Substitutions in a minibinder against a bacterial TUDOR domain protein

The target is the bacterial hypervirulence associated protein TUDOR domain-containing protein.

Target sequence: MSDFKKGDHVEWNSEAGMVRGVIRKIHTEDVEFKGRMRRCSKEEPQYEIESDKTGHMAMHKGSALKKID

Starting binder sequence: SKEAKEIITKKFLAQVKEAEEAGKKASAKPEGKVVLKATLRGYYLVFTSDDLVYVWAPNGNVYALKLSDYYWDELWEVVTQ

Backbone model:
Amino acid sequence: MSDFKKGDHVEWNSEAGMVRGVIRKIHTEDVEFKGRMRRCSKEEPQYEIESDKTGHMAMHKGSALKKID
Amino acid sequence: SKEAKEIITKKFLAQVKEAEEAGKKASAKPEGKVVLKATLRGYYLVFTSDDLVYVWAPNGNVYALKLSDYYWDELWEVVTQ
Repeated sequence: MSDFKKGDHVEWNSEAGMVRGVIRKIHTEDVEFKGRMRRCSKEEPQYEIESDKTGHMAMHKGSALKKID
Repeated sequence: SKEAKEIITKKFLAQVKEAEEAGKKASAKPEGKVVLKATLRGYYLVFTSDDLVYVWAPNGNVYALKLSDYYWDELWEVVTQ
């Protein structure tokens, strides 16, 4: 289980630099998201994150994320 | 929102310009499965399952952009609103 939860503020690196957002949804089963199948499990969940900059949802594995204060 | 769309659109245009300046033309025949066709600012976009967005520019050239997962998600949202 990842130690991230809904409401956590997180950051990750993107090709446009560091991006930040808030976790809104956690997926532990495979799900189609924005045209692509995203592989999810209890051991390796993926998180829907609301971007601070755009307000749009993006999906990432916990290994890509870093919790911020 | 209109501000969010503008931010992502500007990044899109910059990426296309970067590809154009680098001379990285692509084939007009996408290799992967097409999952979305859209337009943005006069460009025709084809999203494929191989994480590429093929872009037909008004000048007749085609570019293939490899997007991060984050940027794919943002651009998808912009063109489907």

All structures and binding effects described here are computed predictions, and none is an experimental measurement.

Mutant 1. The binder substitution L67D seems, in the prediction, to hurt binding greatly relative to the starting design, which is the current lead. L67 lies in a loop and only grazes target E15, and with aspartate there the binder cannot be placed reliably on the target. A new negative charge may repel E15, or the loop may need a nonpolar side chain to keep its shape.

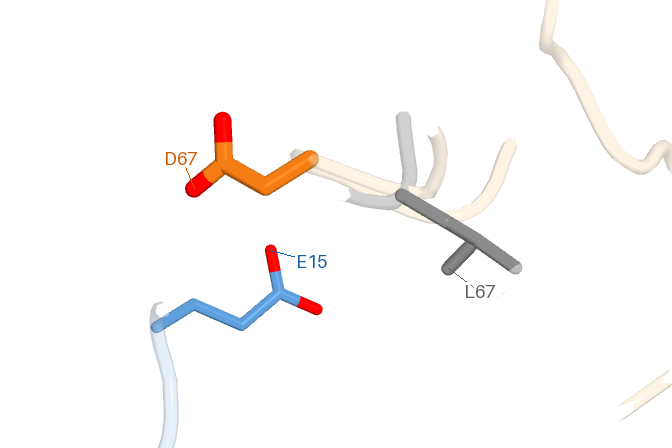
L67D laid onto the earlier design's pose near target E15, with the old side chain in gray, the new one in orange and the target residue in blue. Here and below, any dashes link polar atoms that lie close in one sampled model; only those that persist from model to model count as bonds in the text.

Mutant 2. L67E, applied to the current lead, yields a far looser predicted binder. The glancing contact of leucine with target E15 again gives way to an uncertain binding geometry. One more methylene does not rescue an acid here, which suggests that charge or polarity matters more than reach.

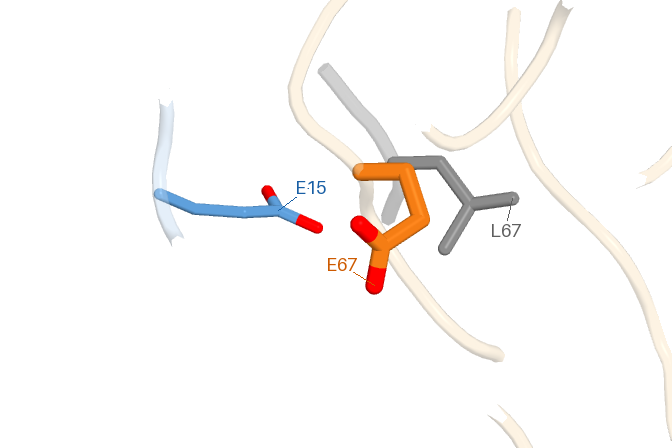
L67E laid onto the earlier design's pose, with target E15.

Mutant 3. After W76Y, the binder is expected to bind more loosely. W76, in binder helix 2, rests against target K34 and G35, whereas the tyrosine mutant has no well-defined placement. Glycine leaves the backbone accessible, and the broad indole may cover this stretch better than a single phenol ring.

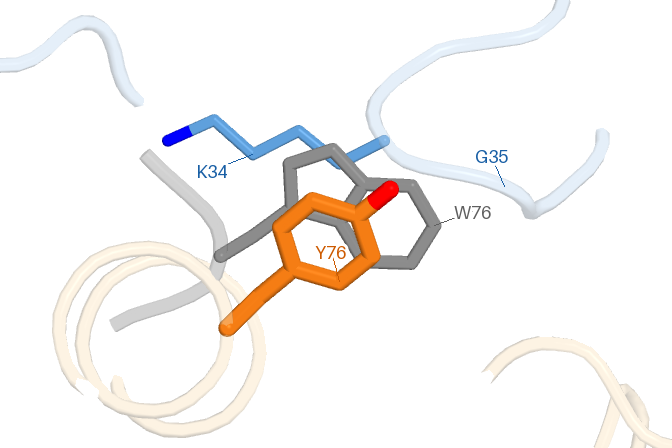
W76Y beside target K34 and G35.

Mutant 4. Following D73F, the modelled complex is far less stable. D73, in binder helix 2, forms salt bridges with target R36 and R38 and contacts target F33, K34 and A58. It also hydrogen bonds to the backbone of target M59 and, through its own backbone, to K34. Phenylalanine cannot pair ionically with the arginines, a plausible reason why no dependable complex emerges.

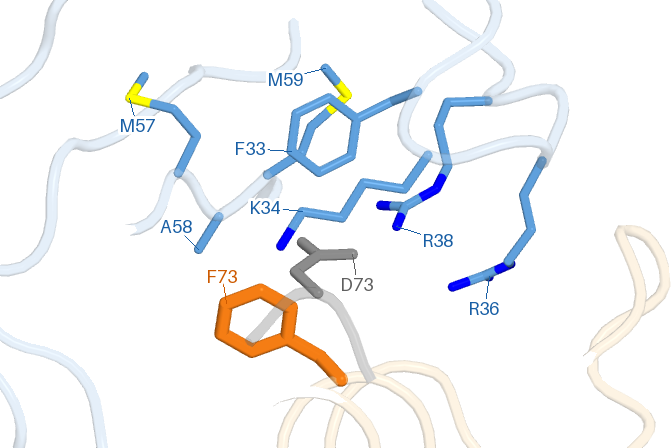
D73F among target F33, K34, R36, R38, M57, A58 and M59.

Mutant 5. D73W appears to do severe harm to predicted binding. The polar network around binder D73 is replaced by an arrangement too uncertain to interpret. Tryptophan can stack on arginine, but that capacity apparently cannot stand in for a compact carboxylate between target R36 and R38.

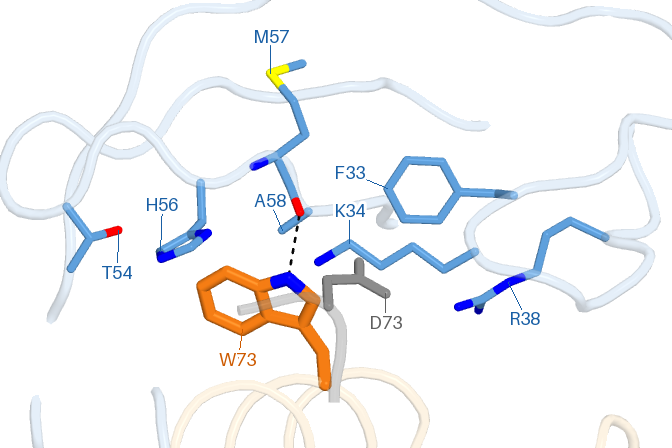
D73W with target F33, K34, R38, T54, H56, M57 and A58.

Mutant 6. Y70W yields a binder predicted to be about equivalent to the current lead, and it is not carried forward. Y70, in binder helix 2, lies against target W12, V19 and A58 and hydrogen bonds to target S51. Tryptophan retains only the W12 and V19 contacts, and binder Y71 loses its contact with target E15. The unchanged outcome suggests that the S51 hydrogen bond is dispensable, or that the larger ring compensates for it.

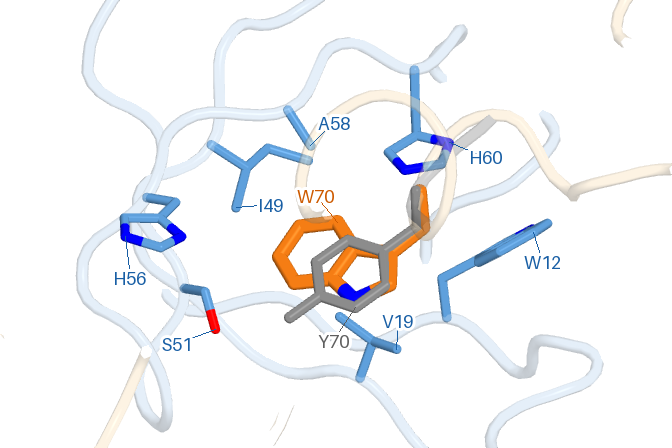
Y70W with target W12, V19, I49, S51, H56, A58 and H60.

Mutant 7. After D73Y, the binder is predicted to bind much more loosely. The salt bridges from binder D73 to target R36 and R38 can no longer form, and the mutant finds no convincing orientation. The tyrosine hydroxyl can hydrogen bond, but it is neutral and sits at the end of a bulky ring, so it is probably a poor mimic of the acid.

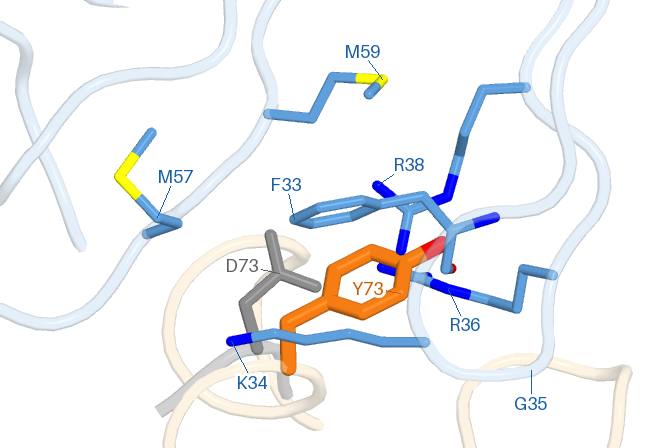
D73Y laid onto the earlier design's pose, with target F33, K34, G35, R36, R38, M57 and M59.

Mutant 8. Following W72F, the computed complex is less stable. W72, in binder helix 2, hydrogen bonds to the backbone of target K34 and leans on target R36, while the contacts of phenylalanine cannot be assigned with confidence. Phenylalanine is smaller and lacks the indole NH donor, and either difference could account for the loss.

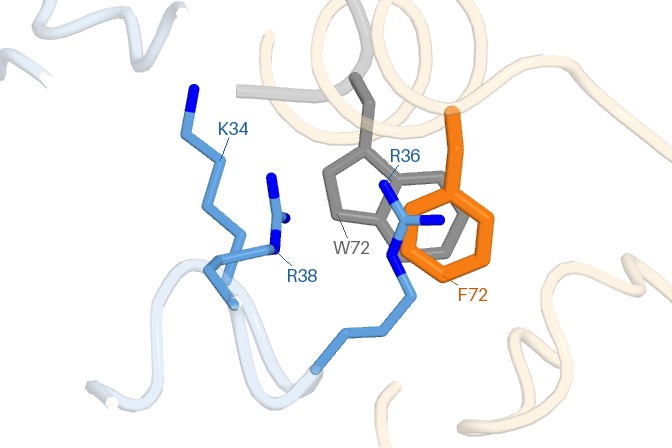
W72F beside target K34, R36 and R38.

Mutant 9. D73T seems to weaken modelled binding sharply. Where aspartate bridges target R36 and R38, threonine leaves the binder without a settled position. Because threonine is small and polar, excess bulk cannot be the whole explanation at binder position 73, and the missing negative charge is the likelier common cause.

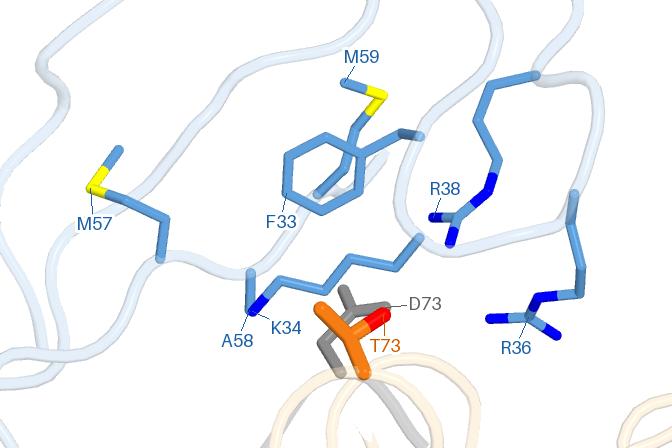
D73T laid onto the earlier design's pose, with target F33, K34, R36, R38, M57, A58 and M59.

Mutant 10. Q81L, applied to the current lead, gives a much looser binder in the prediction. Q81 is the binder's last residue, in a loop that just brushes target H56, and the leucine mutant cannot be positioned reliably. So slight a contact does not explain so large an effect.

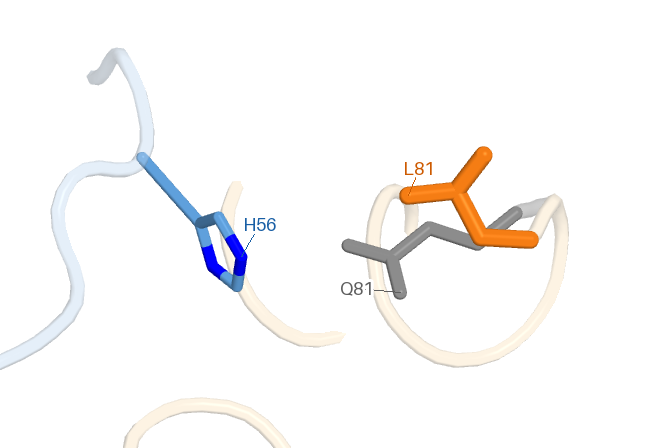
Q81L laid onto the earlier design's pose, with target H56.

Mutant 11. After D51G, the binder is expected to bind about as before, and the current lead stands. D51, in binder strand 3, forms a salt bridge with target R36, which glycine scarcely reaches. Binder Y70 also loses contact with target A58. This bridge may be expendable because binder D69 and D73 already pair with the same arginine in the current lead.

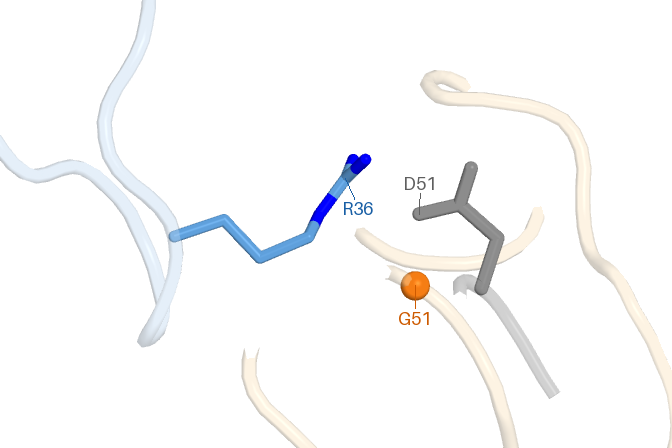
D51G beside target R36.

Mutant 12. Following Y70T, the predicted complex is more stable, and this mutant becomes the current lead. The binder shifts on the target, and position 70 trades target W12, V19, A58 and S51 for E15 and H60. Binder I7, I8 and E74 gain contacts with target A16, E15 and S14, respectively. Binder A4 leaves target T54, and binder D73 loses both its contact with target A58 and its hydrogen bond to the target M59 backbone. Removing the large ring may let helices 1 and 2 settle against the target loop from S14 to A16, so the benefit could come from repositioning as much as from threonine itself.

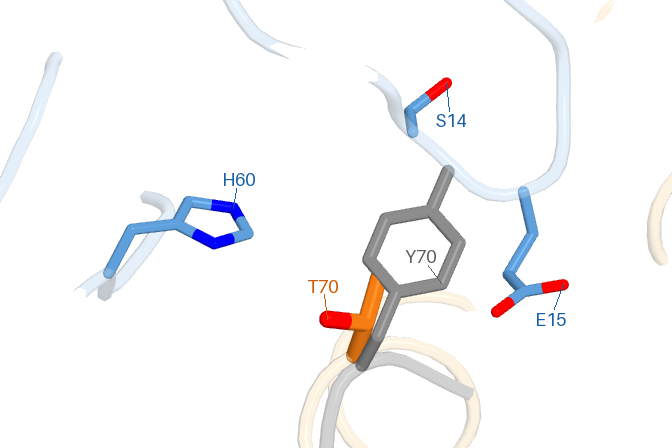
Y70T with the old binder laid onto the new pose, showing target S14, E15 and H60.

Mutant 13. E74K, made in the lead that now carries T70, seems to hurt predicted binding badly. In the shifted arrangement, E74 of binder helix 2 sits against target S14 and E15 and hydrogen bonds to the E15 backbone. Lysine gives no trustworthy geometry. Although a positive charge might appear to suit E15, the lysine side chain cannot accept a backbone hydrogen bond, and that may be the more important role here.

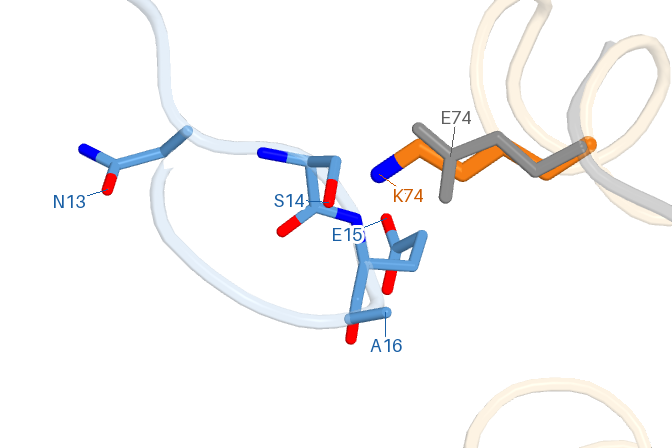
E74K laid onto the earlier design's pose, with target N13, S14, E15 and A16.

Mutant 14. E77D yields a tighter predicted binder and joins Y70T in the current lead. E77, in binder helix 2, forms a salt bridge with target K34 and lies against both K34 and target H56. Aspartate preserves the bridge and the H56 contact without the additional packing against K34. No new contact explains the gain, though a shorter acid may give up less flexibility in making the same ion pair.

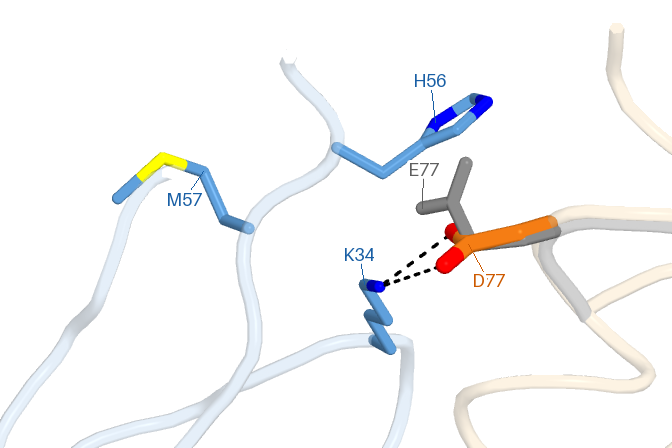
E77D beside target K34, H56 and M57.

Mutant 15. After D73L, the binder is computed to bind far more loosely. In the current lead, D73 still touches target F33 and K34 and pairs with target R36 and R38, but with leucine the complex is poorly defined. Leucine branches much as aspartate does and carries no charge, which again points to the carboxylate as the essential feature.

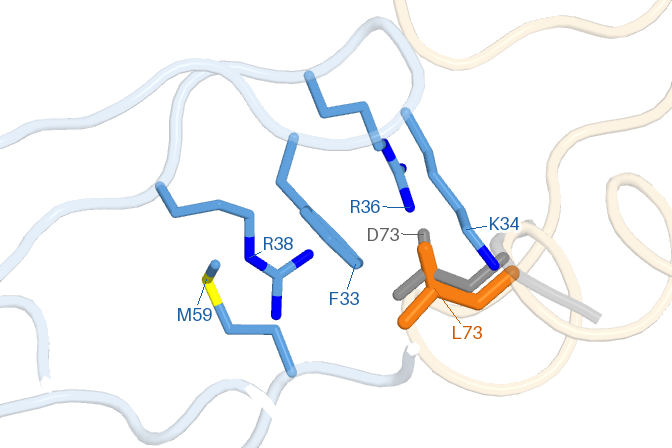
D73L among target F33, K34, R36, R38 and M59.

Mutant 16. Following I7M, the modelled complex is less stable. Both isoleucine and methionine at this site in binder helix 1 contact target A16, while elsewhere binder T70 loses its contact with target H60. The contacts offer no clear explanation, although the stiffer, branched isoleucine may sit more steadily against the small alanine.

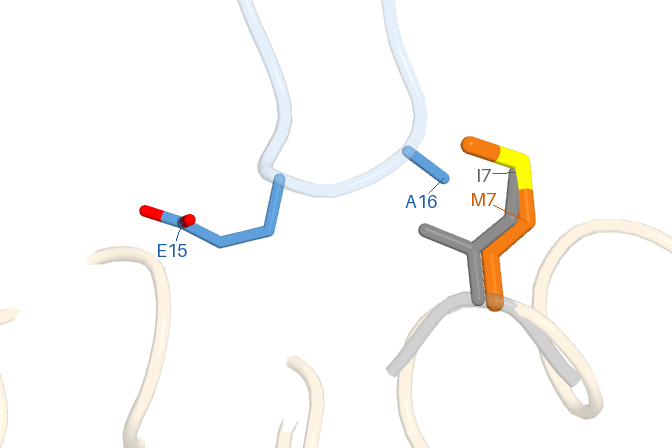
I7M beside target E15 and A16.

Mutant 17. Y71L seems to help predicted binding and enters the current lead alongside Y70T and E77D. Leucine, like the tyrosine it replaces in binder helix 2, lies against target E15. Binder K11 gains a hydrogen bond to the E15 backbone and binder D51 gains packing against target R36, while binder I8 and T70 lose their contacts with target E15 and H60, respectively. The smaller side chain may leave room for K11 to approach the target loop.

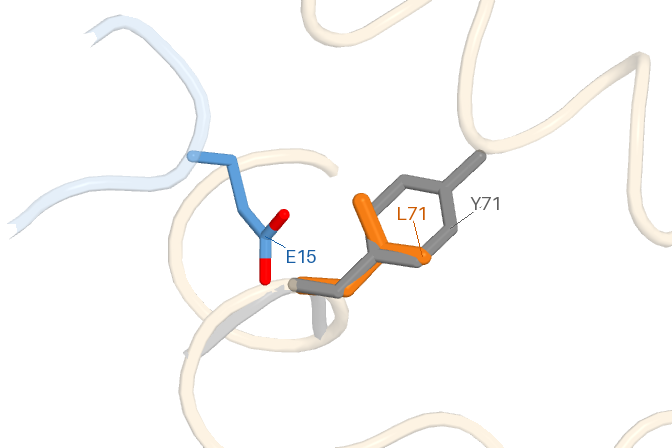
Y71L beside target E15.

Mutant 18. D77H, applied to the current lead, yields a far looser predicted binder. Histidine keeps the contact with target H56 but loses the salt bridge to target K34, and a backbone hydrogen bond gained between binder D73 and K34 does not make up the difference. Since both glutamate and aspartate form that bridge, negative charge appears to be what binder position 77 chiefly supplies.

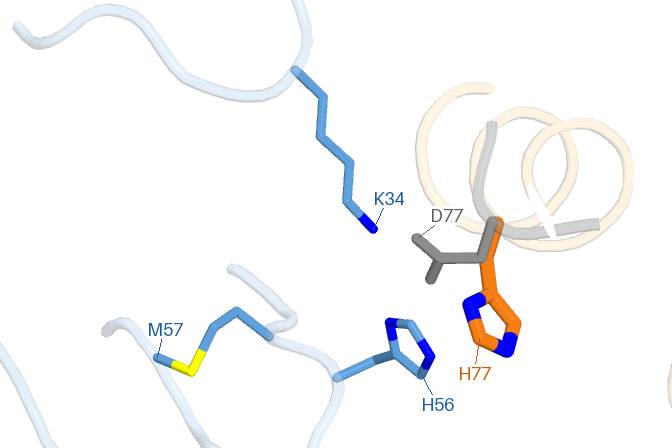
D77H beside target K34, H56 and M57.

The best design overall is mutant 17, which carries Y70T, Y71L and E77D. It is predicted to bind far better than the starting design, and its interface is modelled with confidence.

Final binder sequence: SKEAKEIITKKFLAQVKEAEEAGKKASAKPEGKVVLKATLRGYYLVFTSDDLVYVWAPNGNVYALKLSDTLWDELWDVVTQ

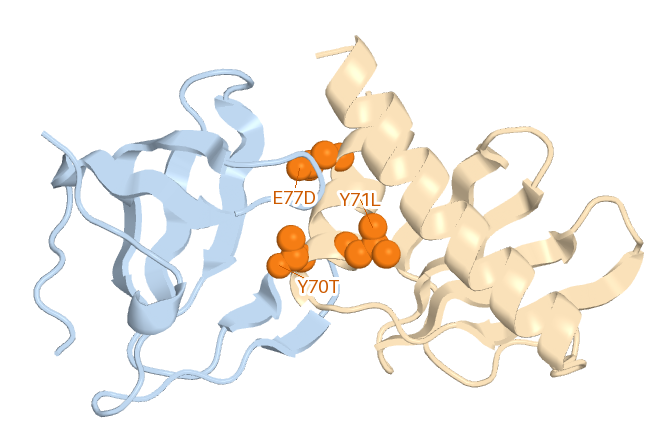
The whole final complex, with the target in pale blue, the binder in pale orange and the side chains that differ from the start as orange spheres.

Against this target, the predictions favor a binder whose helix 2 presents acids to the basic patch of target K34, R36 and R38. Binder position 73 calls for aspartate, which pairs with both arginines, and every aromatic, aliphatic or neutral polar replacement tried fares far worse. Binder position 77 favors an acid facing K34, with aspartate preferred to glutamate. Binder D69 also pairs with the arginines but is untested, whereas the acid at binder position 51 appears dispensable in the starting design. Beside these charges, tryptophans at binder positions 72 and 76 cover target K34 to R36 and are preferred to the smaller rings tried.

At the target loop from S14 to A16, the predictions favor more compact side chains, with threonine at binder position 70 and leucine at 71 each preferred to tyrosine. Binder E74 and K11 hydrogen bond to the backbone of target E15, and binder I7 rests on target A16. The models disfavor acids at binder position 67, lysine at 74, histidine at 77, methionine at 7 and, for reasons the contacts leave open, leucine at 81.